# Fitting a minibinder to a bacteriocin-protection protein

How does a small protein grip a surface where exposed leucines and aromatic rings lie among lysines, arginines and open stretches of backbone? It has to cover the oily groups while leaving the polar ones a partner or access to water. That is the problem posed by our target, a bacterial bacteriocin-protection protein of the YdeI/OmpD-associated family.

Target sequence: MQKKYFRSNSEWEKWLEQNHDKEKELFLLYYKKHTGKPCISYDDSVKTALCYGWIDGLINRIDDECYTRRFTPRNAKSIWSESNKKRVAELLKEGKMKPQGLKLVEAAKQNGIWKKGYSHLKISHEVSDQFKTALNQNTDAKTFFDSLATNHKNQFTAWINMAKRDETKEKRISESIQLLKSGKKLGLK

Starting binder, 65 residues: MELTAKELFEQVKQYIEEYYGESGKAEDFLLFPSDDGDKVYLYYNGIQREIVDDESLMDFLEEVL

Predicted starting complex, target first:
Amino acid sequence: MQKKYFRSNSEWEKWLEQNHDKEKELFLLYYKKHTGKPCISYDDSVKTALCYGWIDGLINRIDDECYTRRFTPRNAKSIWSESNKKRVAELLKEGKMKPQGLKLVEAAKQNGIWKKGYSHLKISHEVSDQFKTALNQNTDAKTFFDSLATNHKNQFTAWINMAKRDETKEKRISESIQLLKSGKKLGLK
Amino acid sequence: MELTAKELFEQVKQYIEEYYGESGKAEDFLLFPSDDGDKVYLYYNGIQREIVDDESLMDFLEEVL
């Protein structure tokens, strides 16, 4: 696992220029704002990577001062985020895209991946009659549910209303009542 | 390379717990699988997205935070 700190975006670009076709990953080190240490902005680091056909990954926390992001060559079949399409548009306008980055953008346009978006689900947050009945039969669950902030109420209603099958919906309602009786929020499961 | 939905679910969960757990903000996220278990959904404050990779997760987080 290779980890590197660069003081400036030009140093990051120099590494990519020399290594984008030889290396399979790099963990880019960032210092948090409170340290006052020089650090490439996230947006600049991603834009520079896109020029060379690379993409960022998730943050890996190290400590209170720093974290890393894993950068890798982009998979030609990966869907492009709207944020990264906007970054590409900016880079093209600025004349900064390199042949390696352009090749991936052109391939995505040619094979239809560029037009493809991530799925968006339309979710009702309405308390269904079925859930309302279950709440009314369980006073402790109803009391706690009614005390929740809107966003936490909406977690339960969204989860229940997302169920396609009646069997799954019934199960999610039952689980919701048990959590609510125990004074628990839904959260990360 | 591509992850199974189960592997992706666990990675997203670990990320949100690690990065947002101390602030208490992790509880504002809802993470759940599709009925068939083949997809991963992330919900925050009335907005939801299918998560398929790191890029889709980061795009969502940039949108909602």
């Amino acid at each position: 696992m290779q980890k590197k700190y660069f003081r400036s975006n030009s140093e990051w670009e120099k590494w990519l220029e020399q290594n984008h076709d030889k290396e399979k990953e790099l963990f880019l080190l960032y210092y948090k704002k409170h340290t006052g240490k020089p650090c490439i902005s996230y947006d600049d680091s991603v834009k520079t990577a896109l020029c060379y056909g690379w993409i960022d990954g998730l943050i890996n926390r190290i400590d209170d001062e720093c974290y890393t992001r894993r950068f890798t060559p982009r998979n030609a079949k990966s869907i492009w985020s709207e944020s990264n399409k906007k970054r590409v548009a900016e880079l093209l306008k600025e004349g900064k895209m390199k042949p390696q980055g352009l090749k991936l953008v052109e391939a995505a346009k040619q094979n239809g991946i560029w037009k493809k978006g991530y799925s968006h689900l339309k979710i009702s947050h309405e308390v269904s009659d079925q859930f309302k009945t279950a709440l009314n039969q369980n006073t402790d669950a109803k009391t706690f549910f009614d005390s929740l902030a809107t966003n936490h109420k909406n977690q339960f209603t969204a989860w229940i209303n997302m169920a396609k099958r009646d069997e799954t919906k019934e199960k999610r309602i039952s689980e919701s009542i048990q959590l609510l009786k125990s004074g628990k929020k839904l959260g990360l499961k | 390379m591509e992850l199974t939905a189960k592997e992706l679910f666990e990675q997203v969960k670990q990320y949100i717990e690690e990065y947002y757990g101390e602030s208490g903000k992790a509880e504002d996220f809802l993470l759940f699988p599709s009925d068939d278990g083949d997809k991963v959904y992330l919900y925050y404050n009335g907005i939801q997205r299918e998560i398929v990779d790191d890029e889709s997760l980061m795009d969502f987080l940039e949108e909602v935070l």

All structures and binding outcomes here come from computation, not measurement. Each trial mutates the current lead, at first the starting binder, and is compared with it.

## The loops, the sheet and the second helix

Trial 1 puts tyrosine in place of Glu27 in a binder loop, and is expected to reduce affinity. The backbone still hydrogen-bonds to the target's Gln155, but a neutral ring cannot keep glutamate's salt bridge to target Lys185. That lost charge pair is the likely cost.

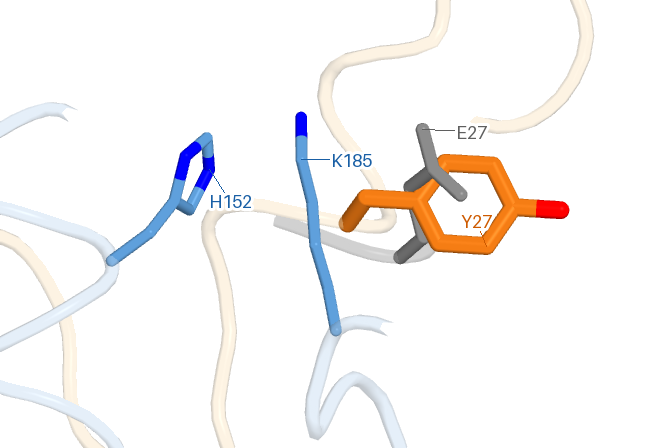
Tyrosine (orange) in place of binder Glu27 (gray), with the target's His152 and Lys185 in blue. The close-ups each come from a single predicted structure, whose polar contacts are dashed; the description keeps to bonds found in a majority of the models.

In trial 2, alanine in place of Gly46 leaves predicted affinity about the same. This binder loop position only grazes the target's His125, and alanine adds just glancing contact with target residues 121 to 123. Glycine stays.

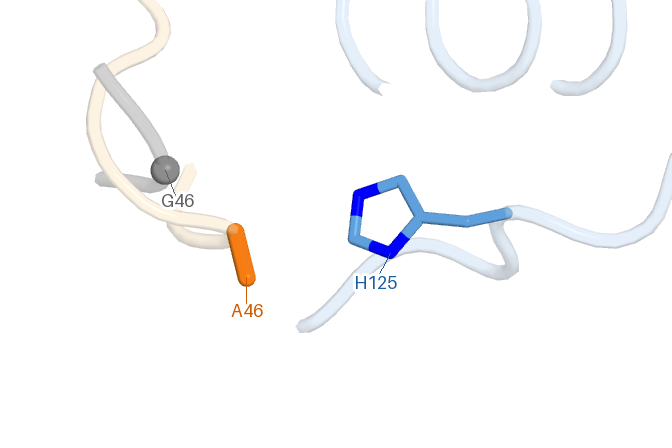
Alanine in place of binder Gly46, with target His125.

Trial 3 combines leucine in place of Tyr41 with alanine in place of Glu55, and the binder is about as likely to bind, by the model. On the second strand, leucine gives up tyrosine's packing against target Leu121 and Met162. On the second helix, alanine loses a salt bridge to target Arg74 and hydrogen bonds to target Ser81 and Asn84. New contacts may compensate, including a salt bridge from binder Asp54 to target Arg70. Neither mutation is kept.

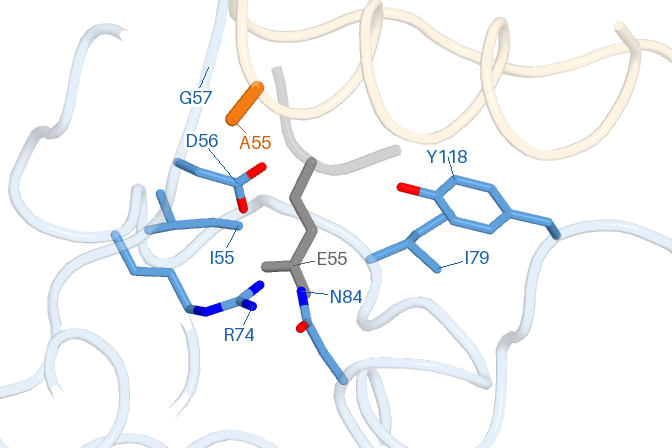
Alanine in place of binder Glu55, with target residues including Ile55, Arg74 and Asn84.

With arginine in place of Tyr41, trial 4 makes the binder less likely to bind, by the model. Contact with target Leu121 and Met162 disappears again. The leucine variant loses it too without a net penalty, so the trouble may be positive charge near an oily patch, though that variant's second mutation clouds the comparison.

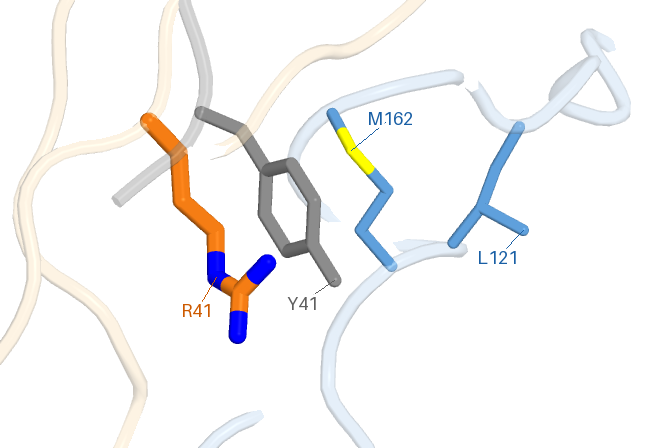
Arginine in place of binder Tyr41, with target Leu121 and Met162.

Trial 5, isoleucine in place of Leu57 on the binder's second helix, makes no appreciable difference to expected affinity. Both isomers rest against the target's Leu58 and offer similar nonpolar bulk. The current lead stands.

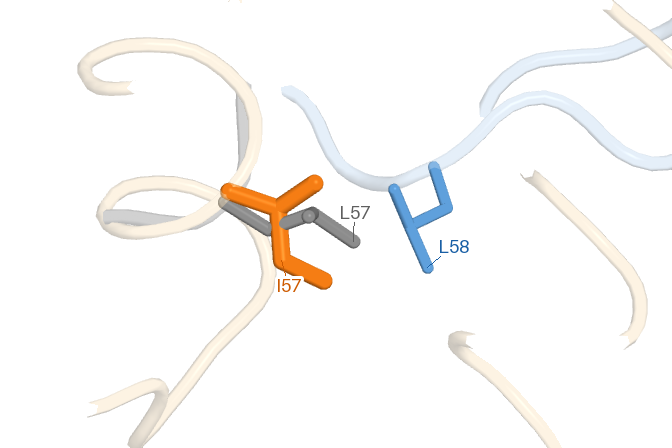
Isoleucine in place of binder Leu57, with target Leu58.

Glutamine in place of Ser34, in trial 6, is expected to reduce affinity. Neither side chain makes much target contact from this binder loop. Salt bridges shift elsewhere, however: some form, while binder Asp35 loses target Arg172 and binder Glu27 loses target Lys185. The harm may therefore be indirect.

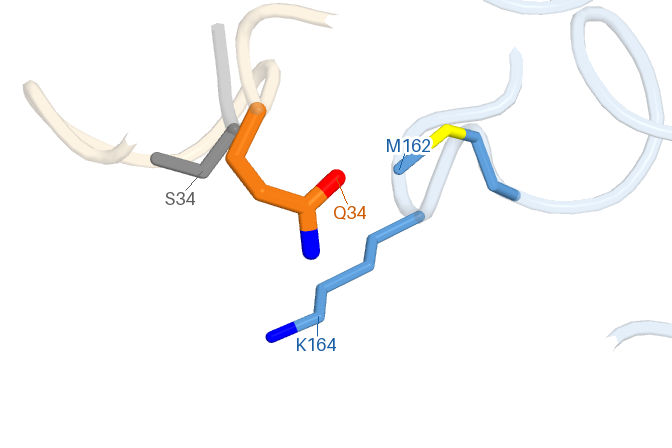
Glutamine in place of binder Ser34, with target Met162 and Lys164.

Trial 7 tries phenylalanine in place of Leu57, and the binder is more likely to bind, by the model. The ring keeps contact with target Leu58, and neighboring binder Met58 now reaches target Tyr42. A larger nonpolar side chain plausibly fills this space better than leucine or isoleucine. This becomes the current lead.

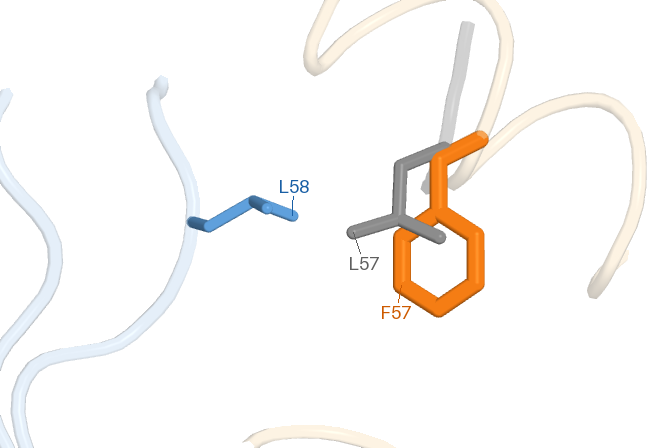
Phenylalanine in place of binder Leu57, with target Leu58.

## The strands and the first helix

Trial 8 brings leucine in place of Pro33 on the binder's first strand, which is expected to enhance affinity. The backbone hydrogen bond to target Arg172 persists, and binder Asp35 gains a hydrogen bond to target Thr168. Removing proline's ring may let the adjoining loop settle better. Leucine is carried forward.

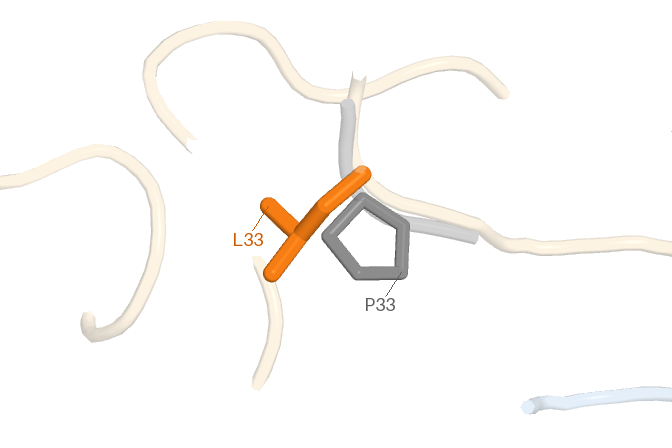
Leucine in place of binder Pro33, with no target residue close enough to show.

Trial 9 pairs arginine in place of Glu17 with alanine in place of Gln48, making the binder far more likely to bind, by the model. On the first helix, packing against target Leu188 gives way to a hydrogen bond with its backbone. On the third strand, alanine retains contact with target Leu121 and Ile123 and adds a backbone-to-backbone hydrogen bond to the former. A smaller side chain may ease the chains together, but this trial cannot divide the credit. Both mutations join the current lead.

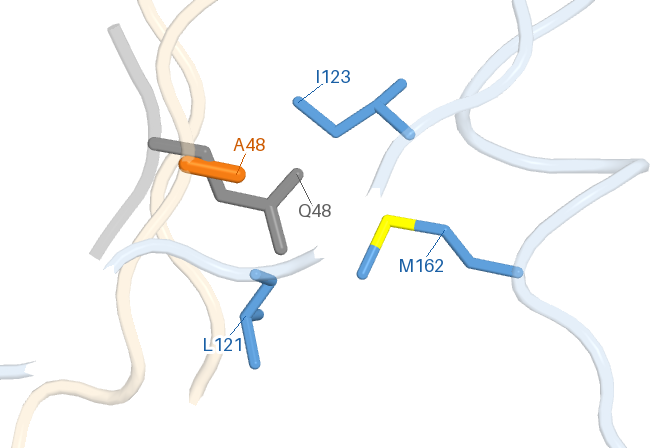
Alanine in place of binder Gln48, with target Leu121, Ile123 and Met162.

In trial 10, valine in place of the binder's Phe32 is expected to reduce affinity. From the first strand, phenylalanine spans the target's Trp159, Met162 and Arg172, whereas valine reaches only the methionine. It seems too short for so broad a patch.

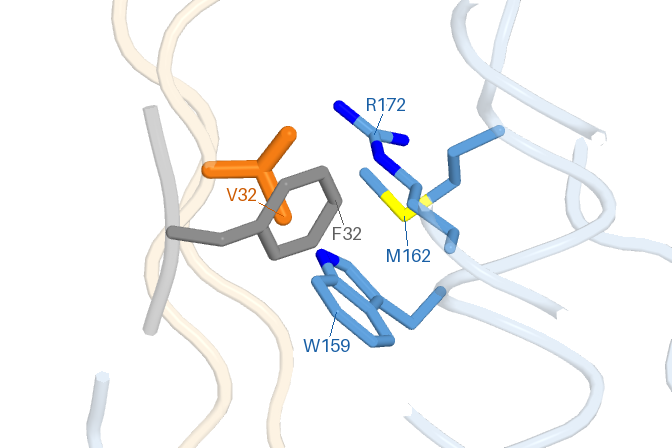
Valine in place of binder Phe32, with target Trp159, Met162 and Arg172.

Trial 11 sets glutamine in place of Tyr15 on the binder's first helix, and binding becomes less likely, by the model. Glutamine keeps contact with target Leu58, and even adds packing and a hydrogen bond at target Ile59. Perhaps an aromatic ring covers this oily surface better than an amide, which is costly to pull from water.

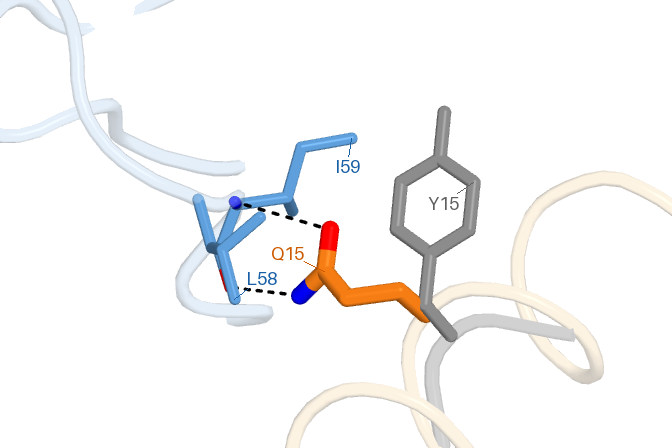
Glutamine in place of binder Tyr15, with target Leu58 and Ile59.

## The third strand and the helical contacts

Trial 12 has valine in place of Ala48 and glutamine in place of Met58, with little change in the binder's predicted affinity. Valine still lies against target Leu121 and Ile123, but loses the backbone hydrogen bond. Glutamine trades packing against target Asp56 and Leu58 for a hydrogen bond to target Tyr42. The effects may be small or may cancel, and neither mutation is kept.

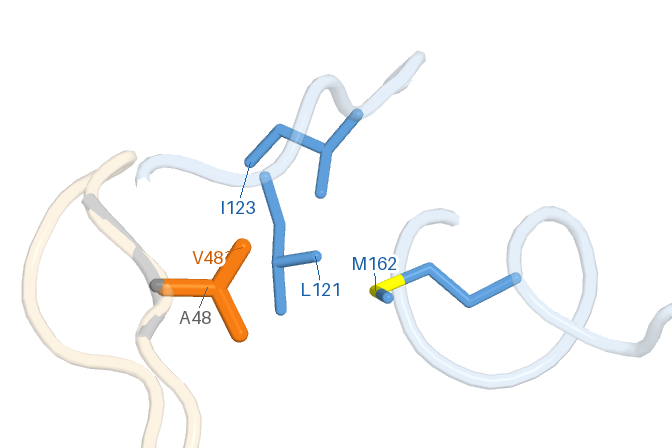
Valine in place of binder Ala48, with target Leu121, Ile123 and Met162.

Aspartate in place of Glu18 and tyrosine in place of Ala48, in trial 13, are expected to reduce the binder's affinity sharply. The shorter acid loses the first helix's salt bridge to target Arg61. Tyrosine keeps alanine's contacts and adds target Met162, although binder Arg49 slips off target Ser119. The lost charge pair, the added bulk or both could be responsible.

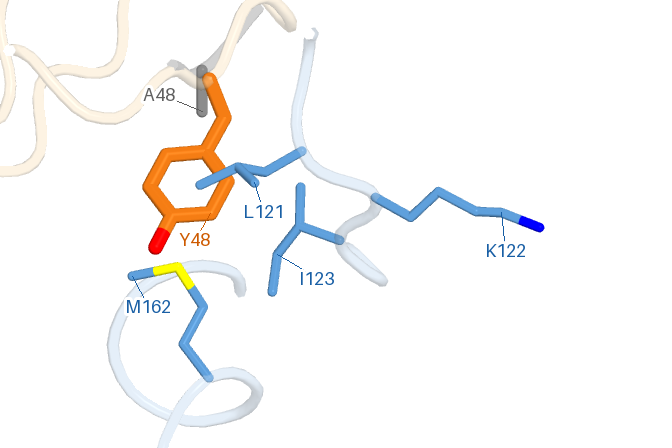
Tyrosine in place of binder Ala48, with target Leu121, Lys122, Ile123 and Met162.

Trial 14, alanine in place of Ser56 on the binder's second helix, leaves modelled affinity essentially level. Both small residues touch target Tyr118, suggesting that the hydroxyl contributes little. Serine remains.

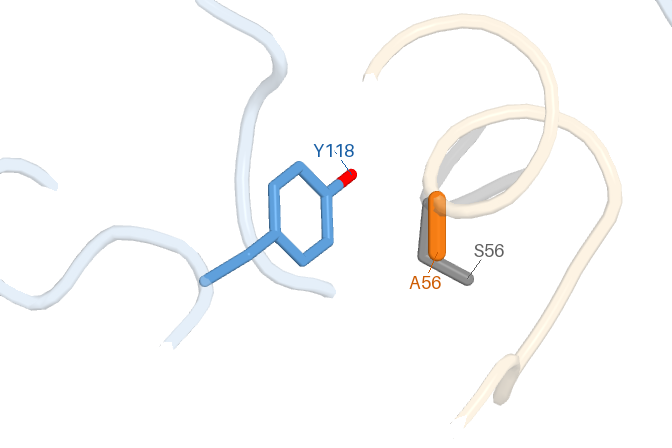
Alanine in place of binder Ser56, with target Tyr118.

With glutamine in place of Gly46 and histidine in place of Arg49, the binder in trial 15 is far less likely to bind, by the model. Glutamine settles against target His125. Arginine lies along the target's Tyr118, Ser119 and His120, but histidine holds only the last, albeit with a hydrogen bond. Reduced coverage may be the cause, or the loop may miss glycine's flexibility, though it tolerates alanine in trial 2.

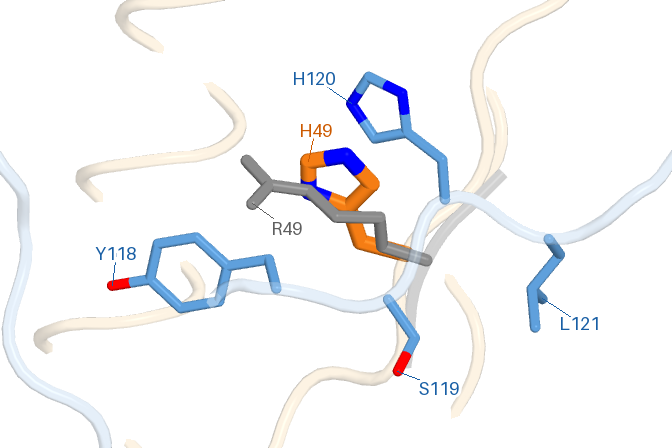
Histidine in place of binder Arg49, with target Tyr118, Ser119, His120 and Leu121.

Trial 16 puts glutamate in place of Arg17 and valine in place of Ala48, and the binder's expected affinity hardly moves. Hydrogen bonds to the backbone of target Leu188 and Leu121 vanish, leaving packing at both. This hints that the gain in trial 9 owes more to replacing binder Gln48 than to arginine or either bond. The current lead is retained.

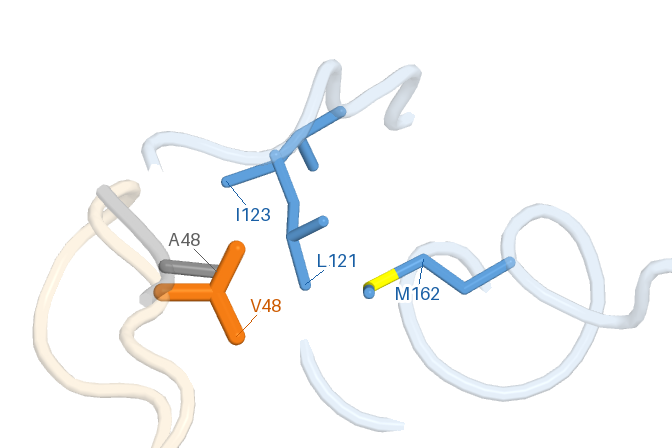
Valine in place of binder Ala48, alongside target Leu121, Ile123 and Met162.

In trial 17, lysine in place of Glu62 on the binder's second helix is expected to reduce affinity greatly. Glutamate's hydrogen bond to target Ser83 is lost, lysine finds no stable partner, and the binder's sheet loses packing against target Ser119, His120 and His125. Repulsion may contribute, since target Arg87 pairs with this glutamate in some of the models.

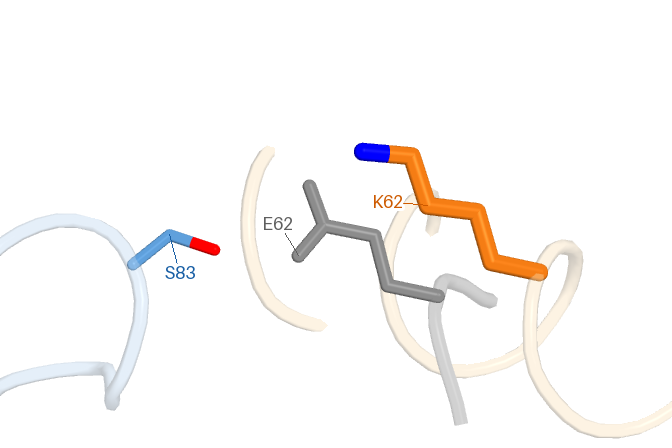
Lysine in place of binder Glu62, with target Ser83.

## The whole interface

The best design overall comes from trial 9 and is far more likely to bind than the start, by the model, with a confidently predicted interface. It carries arginine in place of Glu17, leucine in place of Pro33, alanine in place of Gln48 and phenylalanine in place of Leu57.

Final binder: MELTAKELFEQVKQYIREYYGESGKAEDFLLFLSDDGDKVYLYYNGIAREIVDDESFMDFLEEVL

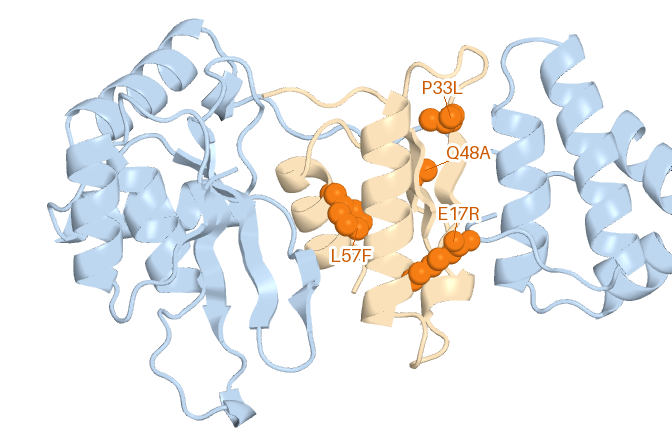
The final complex, with the target pale blue, the binder pale orange and the mutated side chains as orange spheres.

So what does this target want? The predictions favor aromatic side chains at binder positions 15 and 57, against target Leu58, and at binder position 32, across target Trp159 and Met162. They prefer leucine to proline at binder position 33. Around this packing they favor the binder's Glu27 and Glu62, facing target Lys185 and Ser83 respectively.

Paired mutations suggest, less firmly, a compact nonpolar residue at binder position 48 beside target Leu121 and Ile123, and keeping the long reach of the binder's Glu18 and Arg49. On the binder, the predictions argue against positive charge at positions 41 and 62, glutamine at 34, and trading the aromatic rings at 15 and 32 for polar or smaller side chains.